Target: Rieske domain-containing protein from Acinetobacter, numbered sequentially: MIQQWIPILPSVLLEPKEVIQAFVQDIEVVIWRSEQGRVQIWENRCPHRSVRLSLGEVHGESLICAYHGWQFSADHGQCQRIPAQPTQRVPSTLCSTTYAVAEHDGMIWFGGHSHENQSLDMPQSSSYHHYAGSVHLQGDLTDIQQVLSAWGTQIAPWQWQLTQADLDAMLWLTPIQQDQAMLHMMKHSSHSLADAFHRLQKIRDQIENKQEISYV
Starting binder, a nanobody, also numbered sequentially: QVQLQESGGGLVQAGGSLRLSCAASGTSKKIFGMGWYRQAPGKERELVASITNGDFTNYADSVKGRFTISRDNAKNTVYLQMNSLKPEDTAVYYCAVNTSFNGNLRDGYDYWGQGTQVTVSS

Here is the predicted structure of the unmutated complex.
Amino acid sequence: MIQQWIPILPSVLLEPKEVIQAFVQDIEVVIWRSEQGRVQIWENRCPHRSVRLSLGEVHGESLICAYHGWQFSADHGQCQRIPAQPTQRVPSTLCSTTYAVAEHDGMIWFGGHSHENQSLDMPQSSSYHHYAGSVHLQGDLTDIQQVLSAWGTQIAPWQWQLTQADLDAMLWLTPIQQDQAMLHMMKHSSHSLADAFHRLQKIRDQIENKQEISYV
Amino acid sequence: QVQLQESGGGLVQAGGSLRLSCAASGTSKKIFGMGWYRQAPGKERELVASITNGDFTNYADSVKGRFTISRDNAKNTVYLQMNSLKPEDTAVYYCAVNTSFNGNLRDGYDYWGQGTQVTVSS
Repeated sequence: MIQQWIPILPSVLLEPKEVIQAFVQDIEVVIWRSEQGRVQIWENRCPHRSVRLSLGEVHGESLICAYHGWQFSADHGQCQRIPAQPTQRVPSTLCSTTYAVAEHDGMIWFGGHSHENQSLDMPQSSSYHHYAGSVHLQGDLTDIQQVLSAWGTQIAPWQWQLTQADLDAMLWLTPIQQDQAMLHMMKHSSHSLADAFHRLQKIRDQIENKQEISYV
Repeated sequence: QVQLQESGGGLVQAGGSLRLSCAASGTSKKIFGMGWYRQAPGKERELVASITNGDFTNYADSVKGRFTISRDNAKNTVYLQMNSLKPEDTAVYYCAVNTSFNGNLRDGYDYWGQGTQVTVSS
């Protein structure tokens, strides 16, 4: 059971009606935004036949499964329509598996199962609103966090404020699975994307060259 | 679902250049990553270059400075400009795309092309 909020997807990458497959802590999820802007994170499996819901399409406030057109509402993932049986009452227990989701400070957050009753406890927003990029990281998660703490100050479980004088930015870490994560950067508007991306590449190289050194 | 059409492979002399193209079609989904992998006979498939949304690129060390990846967002097409080709670059080159935001490390890319042969003669 996941007990803390985990950043998973920069908000600018998910427009209304978009559906995105992603991974967090060995969980395959579908992230989608309704036409009215509501963000949802569900298990990426249709309850009907386990088809990936990320293959589907958003229609209004529902996600439509690609295989047989089953319609699932942003209201708790409840199935509302089965096209082959359009007049039949759908059981109220027929639902996709939903996860807690929050959107804050330009980031979409994964909260695991909603019965945990956890409020979002995020650092106060700052001037870091410009998405600068994301890079995959290969390495032990503890080692990754140690390297990030050398580049910046950890201000929350999955966030570091960069302390290097030439780039004013925030780092966000998504744990994907053992030995894999994704690092996101939000920068101050005064910095170029090229400089920000070079910094992301340097951080990744340091993390992954530690693995190379260990093989000697 | 996603269909990938590769072109631009062929035979070239060492020091020459080739430009590979890969067009993705058959999807309304956002494509987060596109890339090129290669596999020489008897070797494992390896990443050559990748490009993410926002045009951020990654290259294998063996091709840095010689190869350039780019994309045309309007055509959902990725290109690999290969300059200063060496016999060691001889391989089947595969286009790949990822509709998963962050799932490309363990499962690889979601969709792969059929491959195009690049042969560099000395």

Both the structures and the outcomes below are computed: predicted interface scores, not measured affinities, decide how each mutant ranks.

## S100T + F101V

The starting nanobody was the first working design. Both edits fell in CDR3. The S100 side chain hydrogen-bonded to the backbone of target Q21 and packed against that residue. Its neighbor F101 lay against target L9, P10, L13, M182 and H184, and paired backbone to backbone with Q21.

The double mutant ranked far worse, and the working design stood. The model no longer settled on a reliable binding pose. Valine offers a much smaller nonpolar surface than phenylalanine, which may have mattered, but with two edits together neither can be blamed.

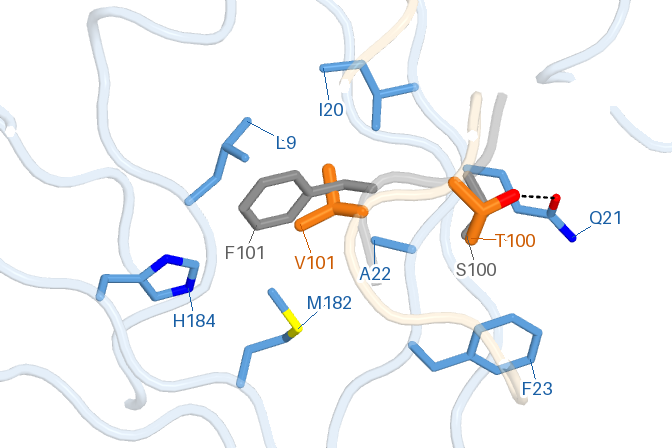
Close-up of S100T and F101V, with the old side chains in gray, the new ones in orange and target residues, including L9, Q21, M182 and H184, in blue. Only one of the repeated predictions is pictured each time, with dashes for its possible hydrogen bonds; a bond that most other predictions lack is treated as absent in the text.

## F101L + N104S

F101 was edited again, this time to leucine, with its packing and its backbone pairing to Q21 as before. Further along CDR3, N104 rested on target H136 and became serine.

This mutant ranked worse than the working design, which was kept. Neither new residue could be placed with confidence. Leucine is nonpolar but lacks an aromatic ring, and serine is smaller than asparagine; either loss could have contributed.

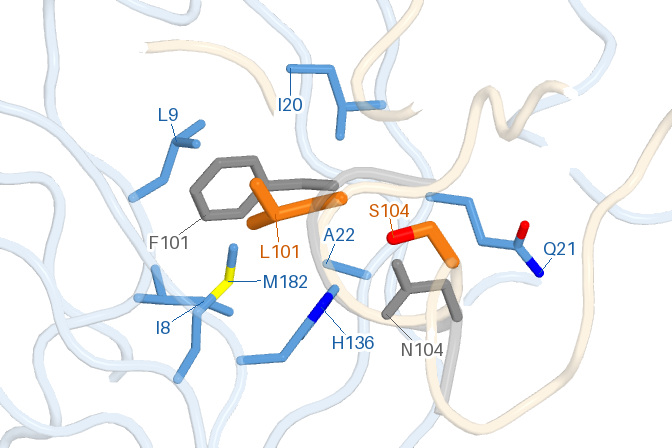
Close-up of F101L and N104S, with target L9, Q21, H136 and M182 among the residues drawn.

## F32L

F32, in CDR1, packed on target I20. The edit replaced its aromatic ring with leucine's branched chain.

By the score, the mutant was far inferior, so F32 stayed. No dependable pose emerged for L32. Both side chains are nonpolar, so greasiness alone was evidently not enough; the flat surface of the ring probably suited I20 better.

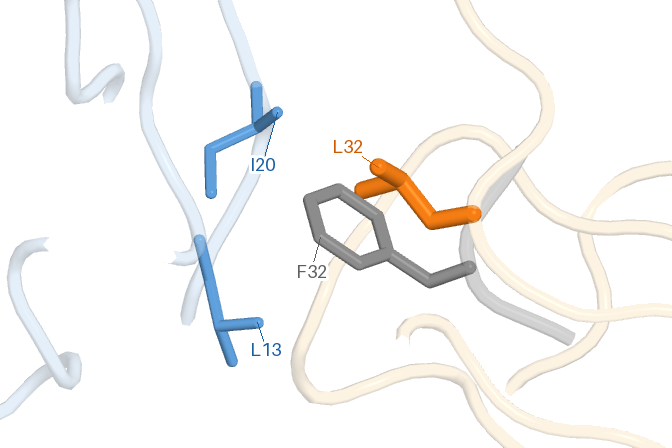
Close-up of F32L, with target L13 and I20.

## F101V

Here valine replaced F101 alone, with S100 left intact. At stake was the same contact with target L9, P10, L13, M182 and H184.

The modelled interaction became far weaker, and the working design was unchanged. Again the prediction gave no trustworthy placement. This single edit shows that valine at 101 was enough to do great harm without any change at 100, plausibly because it is too small to cover that nonpolar patch.

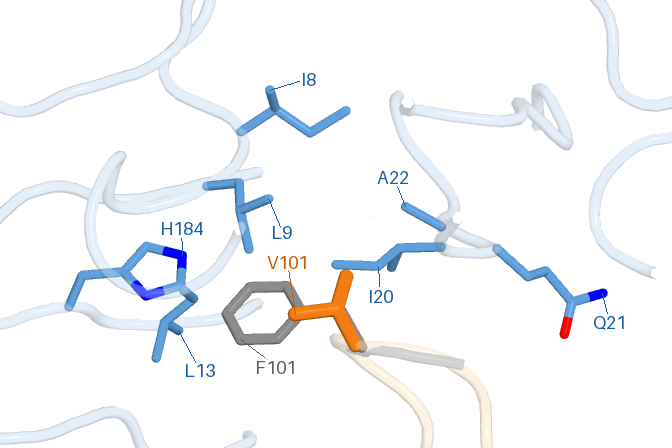
Close-up of F101V, with target L9, L13, Q21 and H184 among the residues drawn.

## G103P + L105R

Two more CDR3 positions changed together. G103 came only marginally near target F23 and H136, while L105 had no lasting contact with the target. Proline went in at 103 and arginine at 105.

The pair is expected to reduce affinity greatly, and it was not carried forward. The binding pose became uncertain. Proline is more rigid than glycine and may have disturbed the loop, but arginine's added charge arrived at the same time, so the cause remains open.

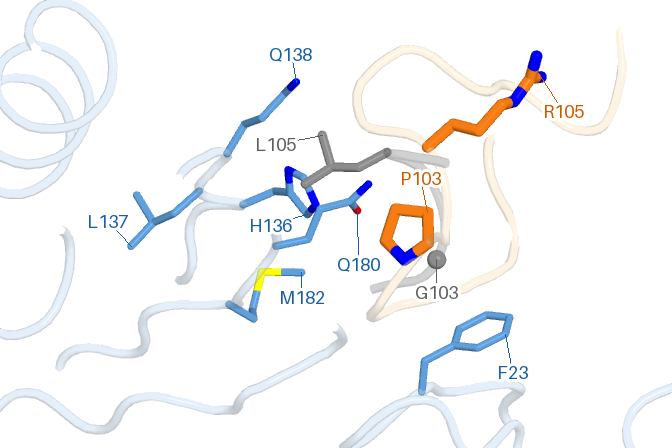
Close-up of G103P and L105R, with target F23, H136, Q180 and M182 among the residues drawn.

## S100T

S100 was now edited alone. Threonine keeps serine's hydroxyl, the group able to hydrogen-bond with the backbone of target Q21, and adds one methyl group.

The mutant ranked worse, leaving S100 in the working design. T100 had no well-defined position in the prediction. Since the hydroxyl was retained, the extra bulk is the likelier problem.

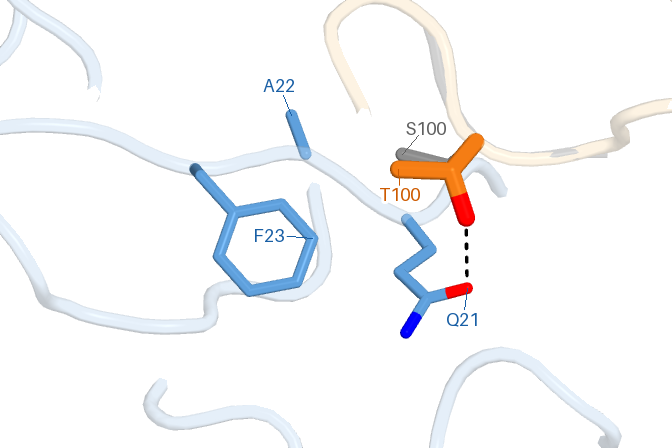
Close-up of S100T, with target Q21, A22 and F23.

## S100K

At the same CDR3 position, beside target Q21, lysine replaced serine. It is long and positively charged, and it has no hydroxyl.

This time the score fell much further, and the edit was dropped. The model could not place K100 reliably. Lysine's length and charge were probably a poor match for a site where serine made a close polar contact.

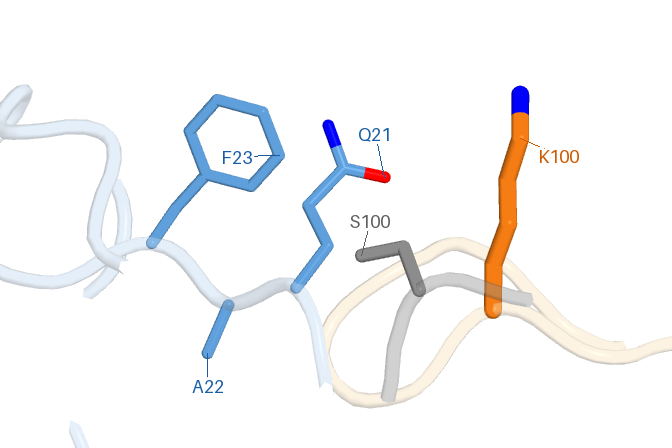
Close-up of S100K, with target Q21, A22 and F23.

## D107M

D107 sits late in CDR3 and made no steady contact with the target. Methionine exchanged its negative charge for a flexible nonpolar chain.

The mutant was inferior by the score, and D107 was retained. M107 made no steady contact either, so the contacts do not explain the drop.

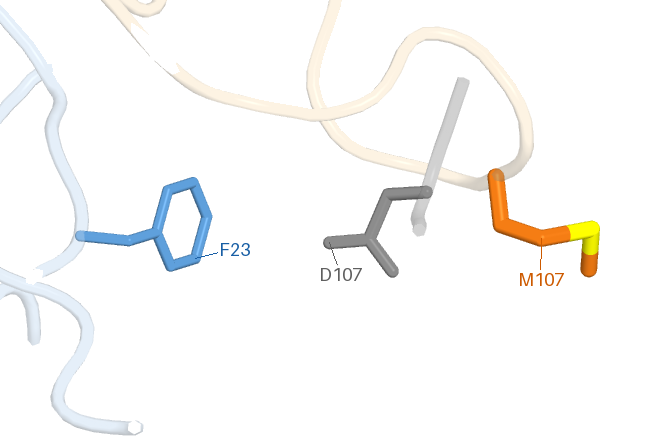
Close-up of D107M, with target F23.

## N102I

N102, near the middle of CDR3, packed on target A22, F23, I176 and M182. Its side chain hydrogen-bonded to the backbone of F23, and its own backbone bonded to H136. Isoleucine is of comparable size but has no polar group.

Predicted binding became far weaker, and N102 remained. The mutant had no convincing pose. Isoleucine could in principle have packed against the same nonpolar neighbors, but it cannot replace the side-chain hydrogen bond, which is the probable reason for the loss.

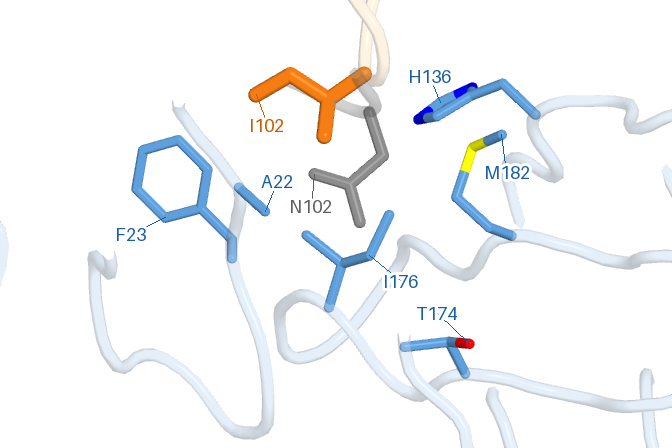
Close-up of N102I, with target A22, F23, H136, I176 and M182 among the residues drawn.

## F101R

Arginine was the next residue at 101, bringing length and a positive charge to the place where F101 met target L9, P10, L13, M182 and H184.

The mutant ranked far below the working design, which again stood. Its predicted pose was unreliable. A charged side chain is likely to be costly to bury against a mostly nonpolar surface.

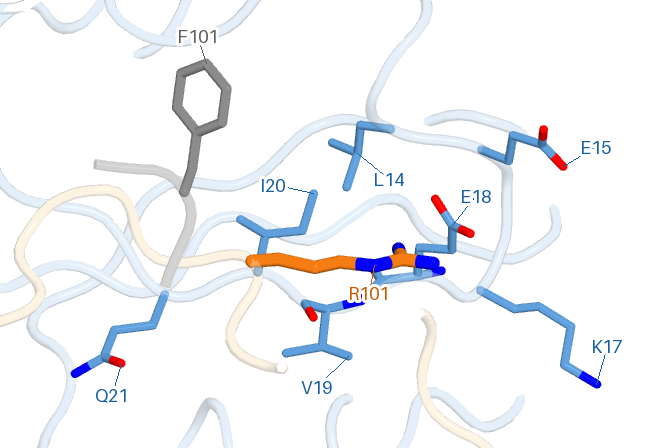
Close-up of F101R, the mutant laid onto the earlier design's pose, with target E15, E18, I20 and Q21 among the residues drawn.

## G103L

G103, only grazing target F23 and H136, was replaced by leucine, a far larger nonpolar residue.

The result ranked worse, and glycine was kept. L103 did pack on F23, so a new nonpolar contact was not sufficient to improve the score. Leucine's bulk may have cost more than the contact returned.

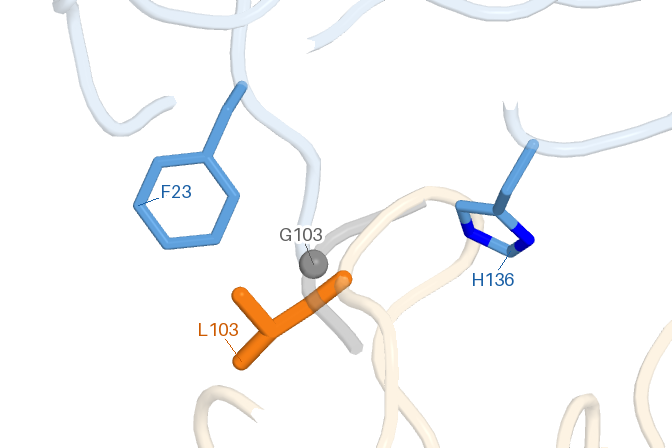
Close-up of G103L, with target F23 and H136.

## F101W

Tryptophan now replaced F101. It is aromatic like phenylalanine, but larger, and its ring carries an NH group that can hydrogen-bond.

This mutant ranked better and became the new working design. W101 kept the earlier packing and the backbone pairing with Q21, extended its contact to target A22 and S134, and hydrogen-bonded through its side chain to the backbone of I8. Elsewhere, N104 gained a hydrogen bond to Q180. The broader aromatic surface and the added polar contact probably account for the gain.

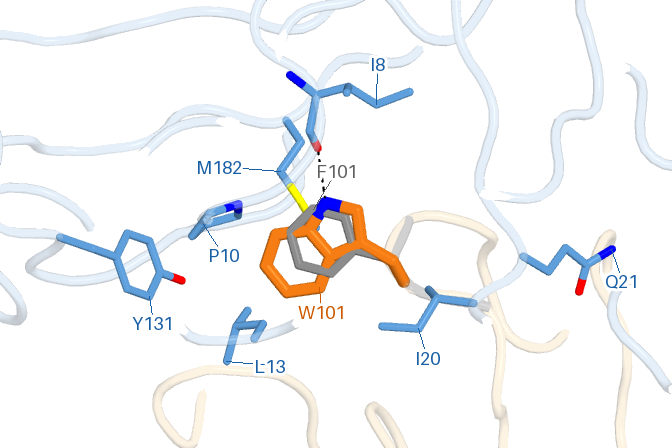
Close-up of F101W, with target I8, P10, L13, Q21 and M182 among the residues drawn.

## N53S + N102K

Starting from the W101 design, one edit fell in CDR2 and one in CDR3. N53 had only a marginal contact with target S134. N102 still packed on A22, F23, I176 and M182, with its hydrogen bonds to F23 and H136.

The double mutant is expected to bind far less well, and neither edit was kept. Confidence in the pose was lost. Lysine's length and charge seem ill-suited to the mixed polar and nonpolar surroundings of N102, though serine's share was not separated.

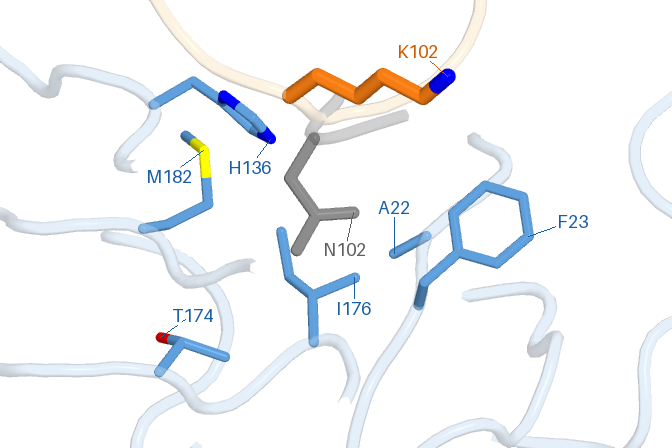
Close-up of N102K, one of the two edits, with target A22, F23, H136, I176 and M182 among the residues drawn.

## D55G

D55, in CDR2, passed near target F197 without real packing. Glycine removed its side chain, and the negative charge with it.

The modelled interaction grew stronger, and G55 joined W101 in the working design. G55 still only skirted F197, and the N104 hydrogen bond to Q180 disappeared. The listed contacts therefore do not explain the gain; relief from placing a charge near a nonpolar residue is only a possibility.

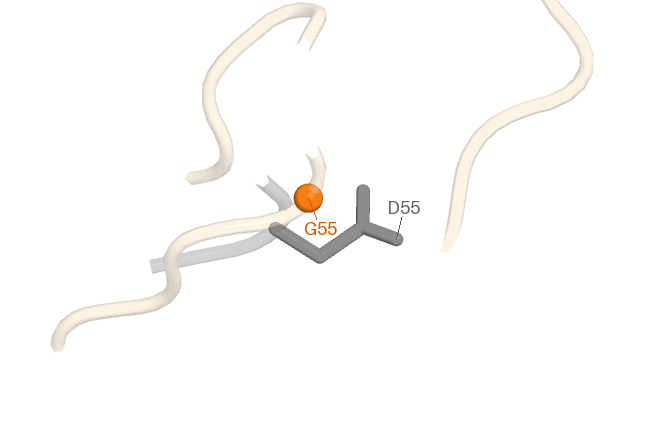
Close-up of D55G, where no target residue is close enough to be drawn.

## G103A + D110R

Alanine, the smallest step up from glycine, went in at 103, next to target F23. At the far end of CDR3, D110 had a slight contact with target Q21 and became arginine, reversing its charge.

The pair ranked better, and both edits were carried forward. A103 packed on F23, while R110 made no steady contact. Nearby, the binder's Y109 now packed on target F23 and R52. Added nonpolar contact around F23 may have helped, but the two edits were not tested apart.

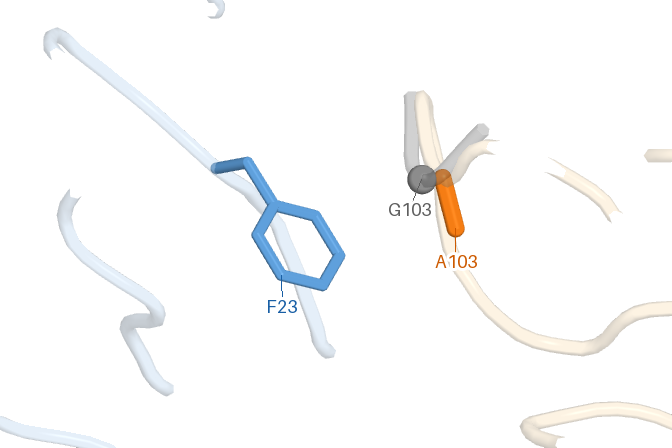
Close-up of G103A, one of the two edits, with target F23.

## F56N

F56, in CDR2, packed on target S134, V135, F197, L200 and Q201 in the new working design. Asparagine is smaller and polar.

The mutant was far inferior by the score, so F56 stayed. The pose shifted, N56 kept only its packing on F197, and neighboring T57 lost its backbone hydrogen bond to R204. Losing the large aromatic surface likely weakened the hold on this patch.

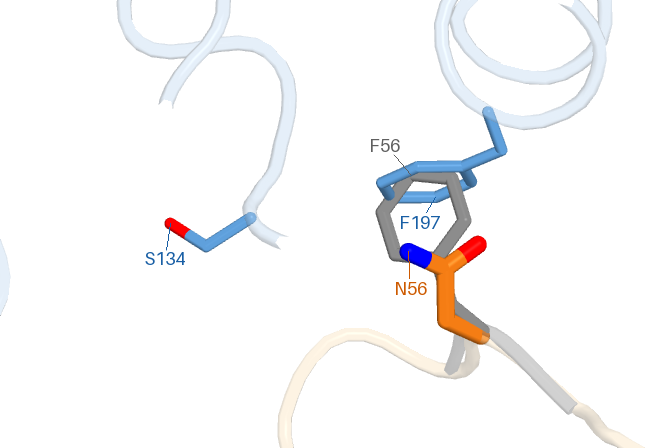
Close-up of F56N, the old binder laid onto the new pose, with target S134 and F197.

## T99D

T99, at the start of CDR3, was only lightly in touch with target Q21. Aspartate exchanged its hydroxyl and methyl for a negative charge.

This edit ranked worse and was not adopted. D99 touched Q21 no more firmly than T99 had. R110 gained a hydrogen bond to Q21 but came close to target R52, which carries the same charge, and Y109 lost its packing on F23 and R52. Those last two changes plausibly outweighed the new bond.

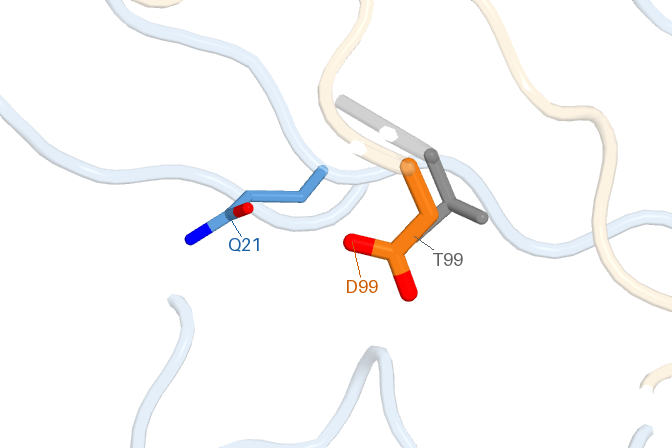
Close-up of T99D, with target Q21.

## The final design

The best design carried D55G, F101W, G103A and D110R, and ranked far better than the starting nanobody.

Final binder: QVQLQESGGGLVQAGGSLRLSCAASGTSKKIFGMGWYRQAPGKERELVASITNGGFTNYADSVKGRFTISRDNAKNTVYLQMNSLKPEDTAVYYCAVNTSWNANLRDGYRYWGQGTQVTVSS

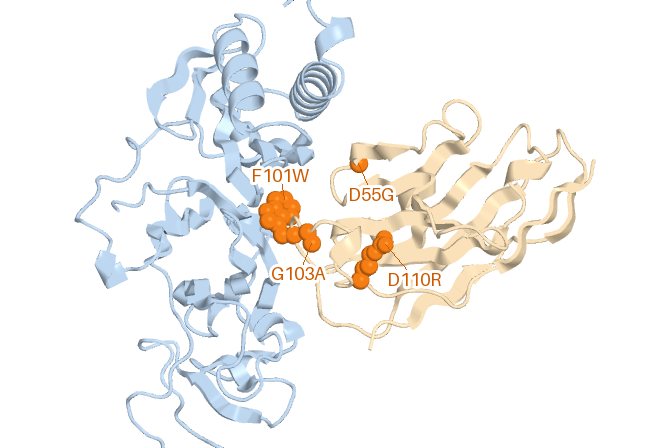
The whole final complex, with the target in pale blue, the binder in pale orange and the side chains that differ from the start as orange spheres.

## What this target wants from a binder

The predictions favor a CDR3 that fills a nonpolar patch while keeping its polar contacts. Position 101 carries most of that packing and calls for a large aromatic: tryptophan surpassed phenylalanine, while valine and arginine each failed alone, and leucine failed alongside another edit. Position 100 favors small serine against Q21; even threonine ranked worse. Position 102 favors asparagine, which combines packing with a hydrogen bond to the backbone of F23. Isoleucine lost out there, as did lysine in a paired edit.

At 103, beside F23, small residues look safest. Leucine made contact yet ranked worse, and alanine's success came together with D110R, so its own value is unproven.

Aromatic rings are also favored at 32, against I20, and at 56, around F197 and L200. Glycine is preferred to aspartate at 55, for reasons the contacts leave unclear. K30, which forms a salt bridge with target E18, and K29, which bonds to the backbone of S54 and G56, were never varied, so their importance is untested.

What to avoid, on these predictions, is shrinking the aromatic anchors, putting charge at 100 or 101, or adding bulk where the fit is close. Residues with little target contact still deserve care: D107M and T99D both ranked worse.